# Mutating a nanobody against a MarR-family regulator

Our target is a MarR-family transcriptional regulator from Haloarculaceae, possibly one domain of it: MNEVDDSILEFFASQDESLVLSPALVWYNLHDQLELIDKSHETVARRMRKLSKRGLLEKVNDGKGYYALTQKGRDYLEGDLEADDLRLSDE

Our starting binder is this nanobody: DVQLQASGGGSVQAGGSLRLSCVASQNNIRLYLAGWYRQVPGSQRERVALILGGRTKYAGSVEGRFTISRDNAKNSIYLQMNNLKPEDSAVYYCRAYHRGQYWGQGTQVTVSS

Predicted starting complex, target first:
């Protein structure tokens, strides 16, 4: 987990629960509209795939590249996850 | 629903400081994305500062003078304004996102030369 991962999850958590977002829209908002990250679109997309493999995001609609925040992702942001749930050794 | 209460405005001479506060009405919420905006009569509201988690961004005109911060335990967002200038005079509004977006009522800041 790194700062970009936290920013992605925090951005999702600030939105309506029902919203799904593509990596392009997440990047556009964080990079261009809010100017809060300096990472590339490709970096954001790669981190979102990794967050999905960890269960913090979930894919919606089969391979369309749409993501939603999971309850596990919300629990992570609130500090309610145990170490085994995060597999922090991947950092 | 969430209501935001902004306070801390007032009158100060140039070079002075003020601290604005914005408190959310609901406990146990996290204000991951929040910000401060200001508006002079006849102009559009402008973004002054944003916070997302530990990241911050400032308008160029206030960078180095203003600091946004967040206290999750108090459901509050702050704007520390130092070295105030007459150009900083405006109504200041907080904005926060928690399953939707919300605005606070404005608080007037007046800086005299």
């Amino acid at each position: 987990m790194n700062e970009v991962d936290d920013s992605i999850l925090e951005f999702f958590a600030s939105q309506d629960e029902s919203l799904v977002l593509s990596p392009a829209l997440v990047w556009y908002n964080l990079h261009d509209q809010l100017e809060l990250i300096d990472k590339s679109h490709e970096t954001v997309a790669r981190r979102m795939r990794k967050l999905s493999k960890r269960g913090l995001l979930e894919k919606v609609n089969d391979g369309k590249g749409y993501y939603a925040l999971t309850q596990k992702g919300r629990d992570y942001l609130e500090g309610d996850l145990e170490a085994d749930d995060l597999r922090l050794s991947d950092e | 629903d969430v209501q935001l209460q902004a306070s801390g405005g007032g009158s100060v001479q140039a070079g002075g400081s003020l601290r604005l506060s914005c408190v959310a009405s609901q406990n146990n919420i996290r204000l991951y994305l929040a910000g401060w905006y200001r508006q002079v009569p006849g102009s559009q509201r402008e973004r002054v500062a944003l916070i997302l988690g530990g990241r911050t961004k400032y308008a160029g005109s206030v960078e180095g003078r203003f600091t946004i911060s967040r206290d999750n335990a108090k459901n509050s967002i702050y704007l520390q304004m130092n070295n105030l200038k007459p150009e900083d005079s405006a109504v200041y509004y907080c904005r926060a996102y928690h399953r939707g977006q919300y605005w606070g009522q404005g608080t007037q800041v007046t800086v005299s030369s």

The site takes in the target's first helix and the loop after it, from Glu3 to Asp16, a stretch from Leu30 to Lys39, and Leu77 and Glu78. Numbering runs sequentially along each chain, without an antibody scheme. Every structure and binding effect here is computed rather than measured, and may be mistaken. Each candidate is made from the running best, initially the starting nanobody, and compared with it.

## Leu52→Tyr

We begin in CDR2 with Leu52→Tyr, a far poorer predicted binder. The leucine rests against the target's Ser7, Glu10 and Leu36. With tyrosine there is no reliable placement of the nanobody, so we can only infer that the ring is too bulky.

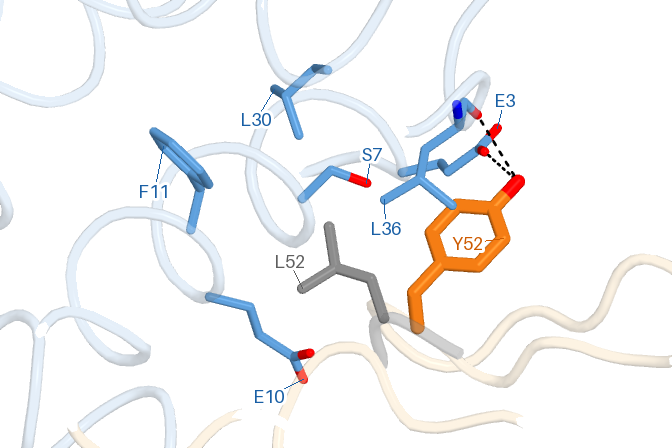
Leu52→Tyr near target Ser7, Glu10 and Leu36, with the old side chain gray, the new one orange and target residues blue. Dashes in these pictures mark polar contacts in a single prediction; the text counts only contacts that most of the models share.

## Arg30→Glu

Reversing a CDR1 charge with Arg30→Glu leaves predicted binding about the same. Arginine lies against target Glu78 and hydrogen-bonds to its backbone. Glutamate finds no lasting partner, while binder Arg99 gains a backbone hydrogen bond with target Ser14. The Glu78 contact looks dispensable, but we keep arginine.

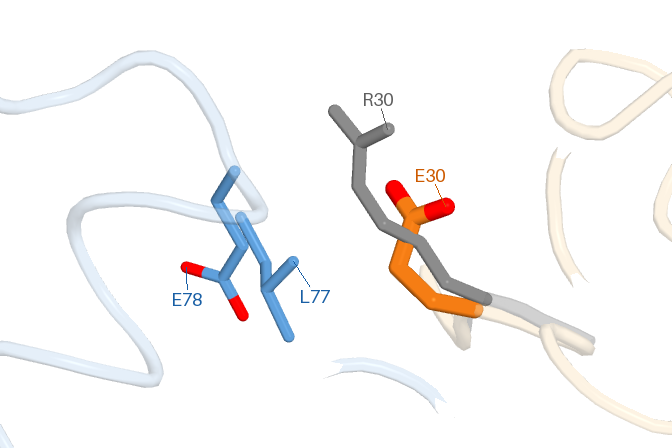
Arg30→Glu beside target Leu77 and Glu78.

## Arg55→Lys

With Arg55→Lys in CDR2, the modelled interface holds level. Both residues form a salt bridge with target Glu3 and touch Ile37. Lysine gives up hydrogen bonds to target Ser7 and the Leu36 backbone, which suggests that these add little. The running best stands.

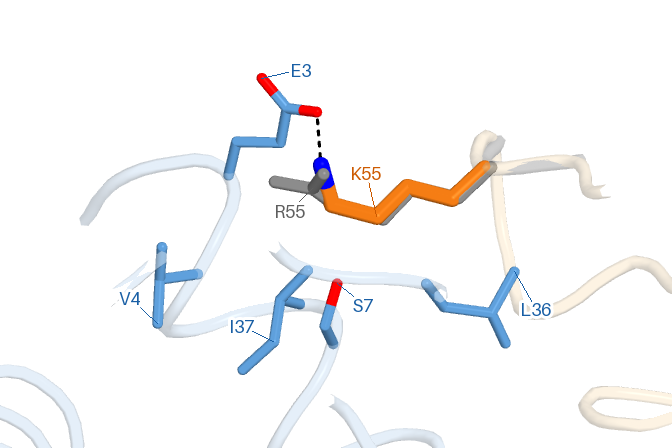
Arg55→Lys among target Glu3, Ser7, Leu36 and Ile37.

## Gly53→Ser/Gly100→Ser

The pair Gly53→Ser/Gly100→Ser gives a better predicted binder. In CDR2, Gly53 only grazes target Glu10, whereas serine sits against Asp6, Ser7 and Glu10 and bonds to Glu10 through its backbone. Position 100, in CDR3, stays at the fringe.

Elsewhere, binder Leu33 and Arg99 gain backbone hydrogen bonds to target Ser14, and framework Arg70 forms a salt bridge with target Glu10, while binder Arg30 and Arg47 each lose a hydrogen bond. Ser53 has the more visible role, but we cannot separate the mutations. Both go forward.

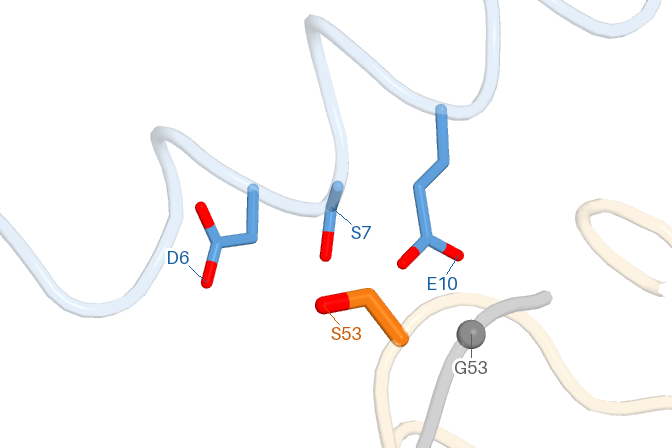
Gly53→Ser with target Asp6, Ser7 and Glu10.

## Leu33→His

Back in CDR1, Leu33→His makes the modelled interface deteriorate sharply. Leucine meets target Leu34 while its backbone bonds to Ser14. The histidine candidate has no dependable pose, perhaps because a polar ring is a poor partner for that hydrophobic residue. Leucine stays.

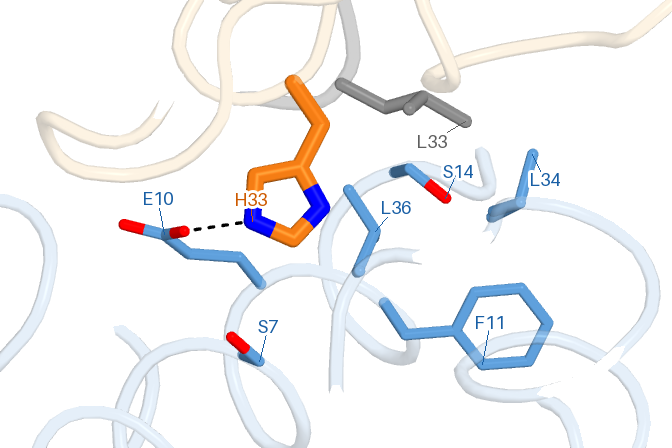
Leu33→His near target Phe11, Ser14 and Leu34.

## Tyr32→Asn

Next door, Tyr32→Asn is a much poorer predicted binder. Tyrosine spans target Glu10, Ala13 and Leu77, and with asparagine the complex cannot be placed with confidence. A short polar side chain presumably cannot cover that surface, and we leave it behind.

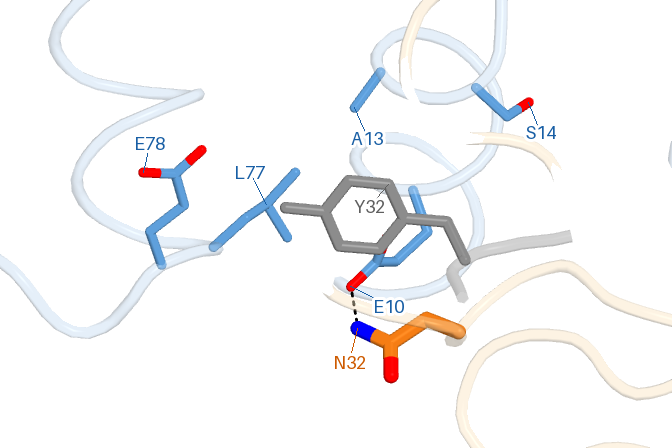
Tyr32→Asn facing target Glu10, Ala13 and Leu77.

## Arg30→Asn/Leu50→His/Lys57→Asn

Under Arg30→Asn/Leu50→His/Lys57→Asn, predicted binding falls steeply. In the running best, Arg30 hardly reaches target Glu78, Leu50 contacts target Leu34, and Lys57 makes a salt bridge with target Glu35. The candidate offers no trustworthy pose. Disturbing the hydrophobic contact or removing the charge could each be costly, but we cannot assign blame, and all three mutations are dropped.

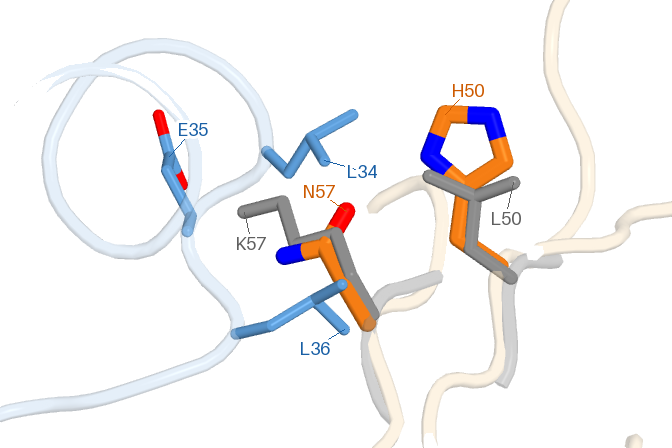
Leu50→His/Lys57→Asn alongside target Leu34, Glu35 and Leu36.

## Tyr32→Pro

Tyr32→Pro yields a far poorer predicted binder. Proline still touches target Glu10 and Ala13 but trades Leu77 for Ser14. Binder Arg30 picks up target Leu77 and a salt bridge with Glu10, yet binder Leu33 loses its backbone bond to Ser14. Proline may both cover less surface and distort the loop. We keep tyrosine.

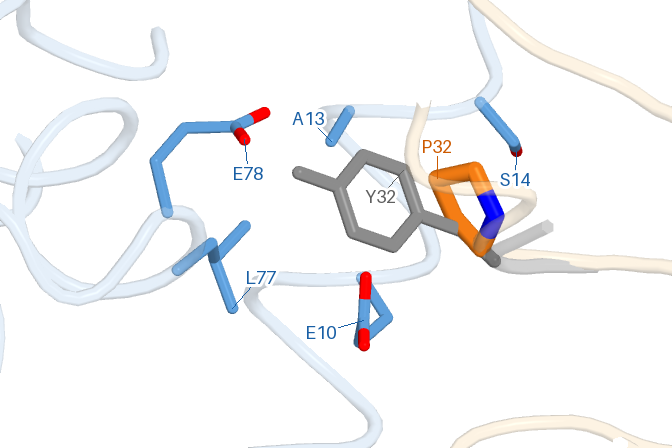
Tyr32→Pro with target Glu10, Ala13, Ser14 and Leu77.

## Arg55→Tyr

Now take Arg55→Tyr: the modelled interface improves. The salt bridge with target Glu3 goes, but tyrosine lies across Glu3, Val4, Ser7, Leu36 and Ile37, and the binder backbone at positions 54 and 55 hydrogen-bonds to Glu3. Despite its acidic residue, this patch seems to favor broad packing over charge pairing. Tyr55 joins the running best.

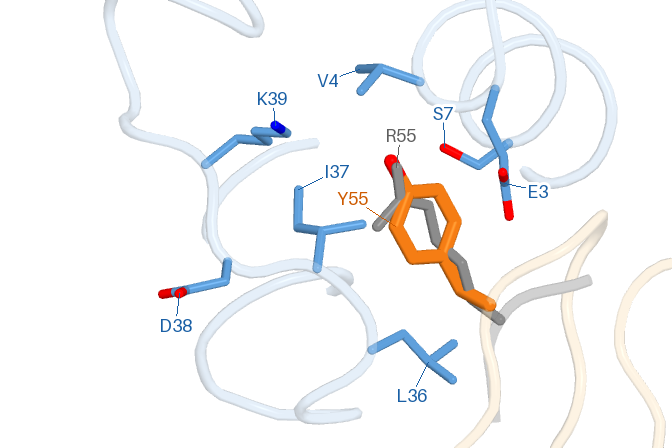
Arg55→Tyr among target Glu3, Val4, Ser7, Leu36 and Ile37.

## Tyr97→Asp

In CDR3, Tyr97→Asp makes a better predicted binder. Tyrosine by now only brushes target Ser14, while aspartate settles against it and adds a hydrogen bond from its own backbone. The smaller residue may let the loop approach more closely. We carry it forward.

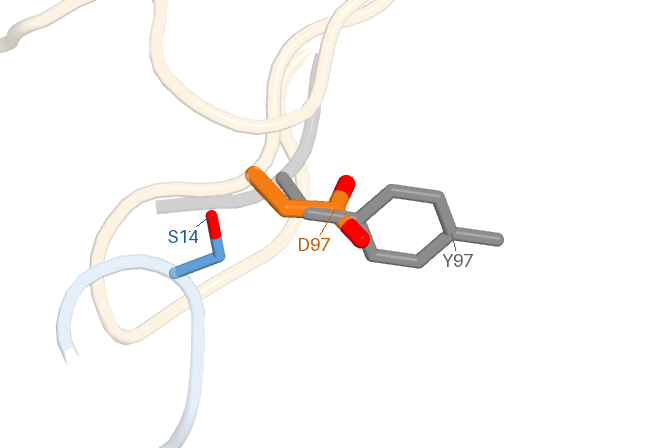
Tyr97→Asp beside target Ser14.

## Leu31→Phe/Leu50→Ile/Arg99→Gly

With Leu31→Phe/Leu50→Ile/Arg99→Gly, the modelled interface improves. Position 31 has no stable target contact before or after. Ile50 keeps target Leu34 and adds Leu36. Gly99 retains the backbone bond with target Ser14, shedding both a salt bridge with Glu17 and a close approach to the like-charged Arg74. Wider packing or reduced repulsion could explain the gain, though neither is isolated. All three mutations are kept.

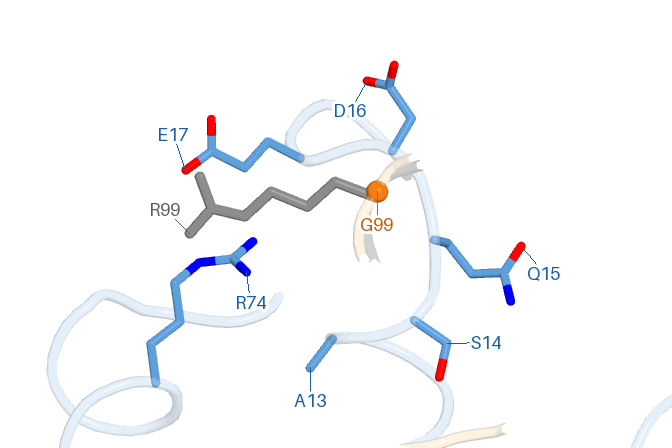
Arg99→Gly near target Ser14, Glu17 and Arg74.

## Tyr32→Lys/Leu33→Ile

The candidate Tyr32→Lys/Leu33→Ile is a much poorer predicted binder. Lysine misses target Leu77, and isoleucine moves from target Leu34 to Phe11 and Ser14. Binder positions 33 and 97 both lose their backbone bonds to Ser14, so the disturbance reaches CDR3. Either mutation could be responsible, and neither is retained.

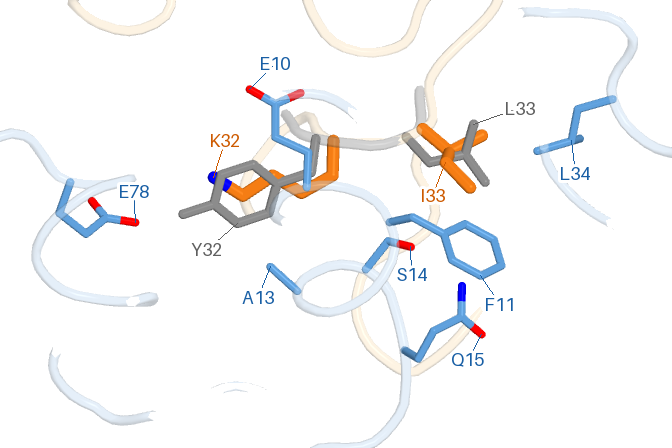
Tyr32→Lys/Leu33→Ile with target Glu10, Phe11, Ala13, Ser14 and Leu34.

## His98→Tyr

His98→Tyr makes little difference to predicted binding. Histidine skims target Ala13 and Ser14. Tyrosine gains a backbone bond with Ser14, and binder Arg30 forms a salt bridge with target Glu78. These added contacts don't explain the flat result, and histidine remains.

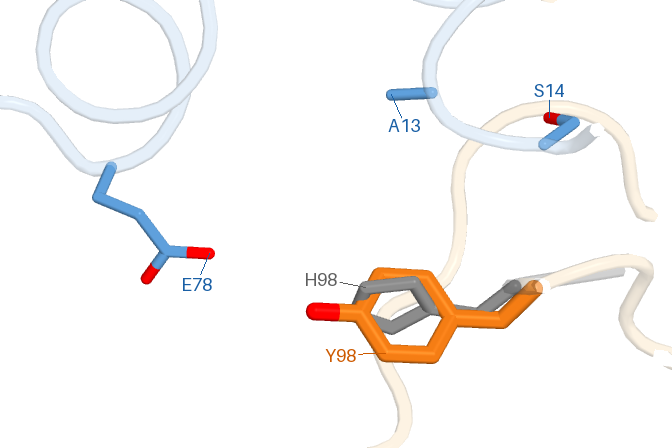
His98→Tyr near target Ala13, Ser14 and Glu78.

## Gly54→Ala/Asp97→Thr

After Gly54→Ala/Asp97→Thr, the modelled interface deteriorates. Alanine makes fuller contact with target Glu3, and threonine still touches Ser14, but the backbone bonds from binder positions 33 and 97 to Ser14 disappear. That loss may outweigh the new packing, whichever mutation causes it. We discard the pair.

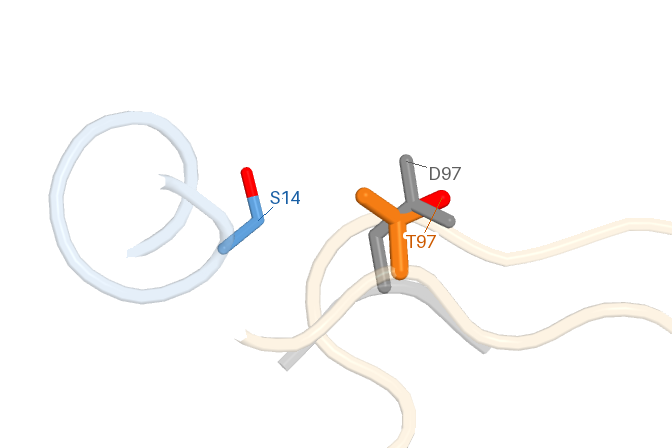
Asp97→Thr beside target Ser14.

## Leu52→Met

Leu52→Met gives a poorer predicted binder. Methionine keeps leucine's contacts with target Ser7, Glu10, Phe11 and Leu36 and even reaches Leu30. However, binder Leu33 and Asp97 lose their bonds to Ser14, as though the longer side chain shifts how the nanobody sits. We stay with leucine.

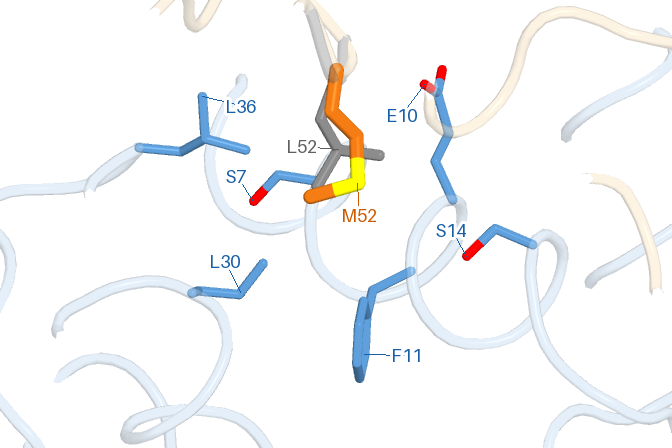
Leu52→Met among target Ser7, Glu10, Phe11, Leu30 and Leu36.

## Tyr55→Phe

Removing a hydroxyl with Tyr55→Phe produces a comparable predicted binder. Both rings cover target Glu3, Val4, Ser7, Leu36 and Ile37, which suggests that the ring does the work here. The running best keeps tyrosine.

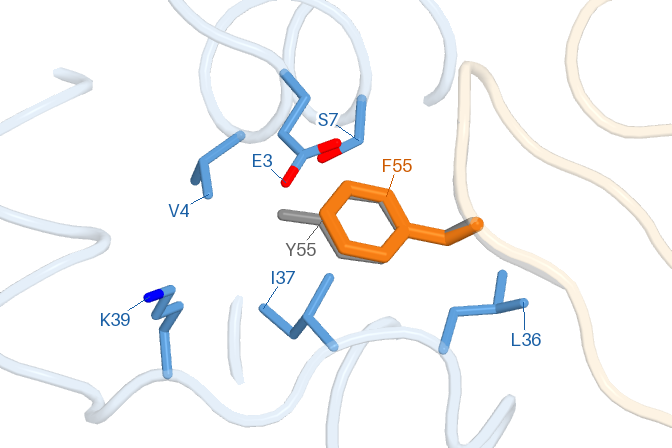
Tyr55→Phe against target Glu3, Val4, Ser7, Leu36 and Ile37.

## Tyr32→Phe/Leu52→Thr

With Tyr32→Phe/Leu52→Thr, the modelled interface deteriorates severely. Phenylalanine preserves tyrosine's contacts. Threonine hydrogen-bonds to target Glu10 and keeps Leu36 but lets go of Ser7 and Phe11, and binder Leu33 and Asp97 again lose their Ser14 bonds. An underfilled pocket is plausible, although we never see either mutation alone. Neither is adopted.

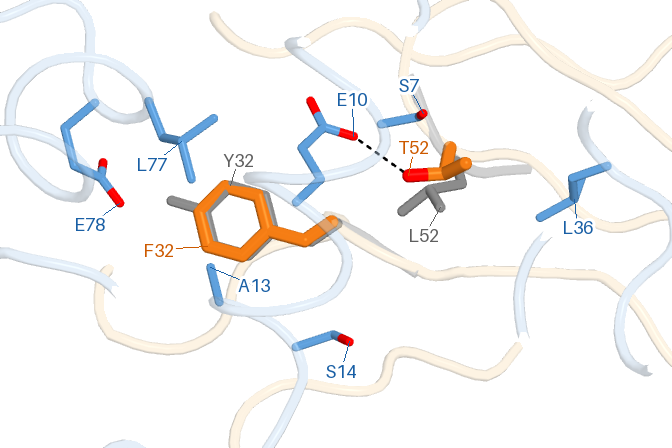
Tyr32→Phe/Leu52→Thr with target Ser7, Glu10, Ala13, Leu36 and Leu77.

## What this target wants

The best design overall carries Leu31→Phe/Leu50→Ile/Gly53→Ser/Arg55→Tyr/Tyr97→Asp/Arg99→Gly/Gly100→Ser. It is a far better predicted binder than the start, with a confidently modelled interface.

Here is its sequence: DVQLQASGGGSVQAGGSLRLSCVASQNNIRFYLAGWYRQVPGSQRERVAIILSGYTKYAGSVEGRFTISRDNAKNSIYLQMNNLKPEDSAVYYCRADHGSQYWGQGTQVTVSS

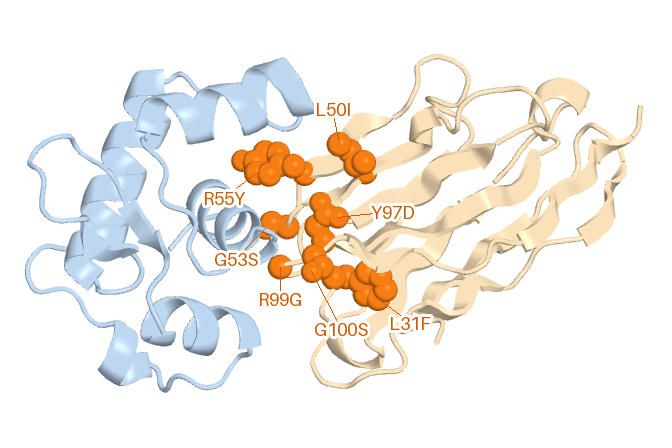
The whole final complex, with the target pale blue, the binder pale orange and side chains that differ from the start as orange spheres.

The predictions favor a closely fitted hydrophobic center: binder Leu33 and Ile50 on target Leu34, and binder Leu52 against target Phe11 and Leu36. Around it, they favor Tyr32 over target Ala13 and Leu77, and tyrosine or phenylalanine at position 55 over target Val4 and Ile37.

For polar contacts, the favored design uses small residues at positions 53, 97 and 99. The backbone of Ser53 bonds to target Glu10, and those of Leu33, Asp97 and Gly99 bond to target Ser14. Binder Lys57 and Arg70 pair with target Glu35 and Glu10 respectively, while positive charge seems dispensable at positions 30, 55 and 99.

The predictions argue against giving up the ring at position 32, putting histidine at 33, or enlarging Leu52. Be wary, too, of extra contacts that come at the expense of the Ser14 hydrogen bonds: every candidate that loses the one from position 33 is a poorer predicted binder.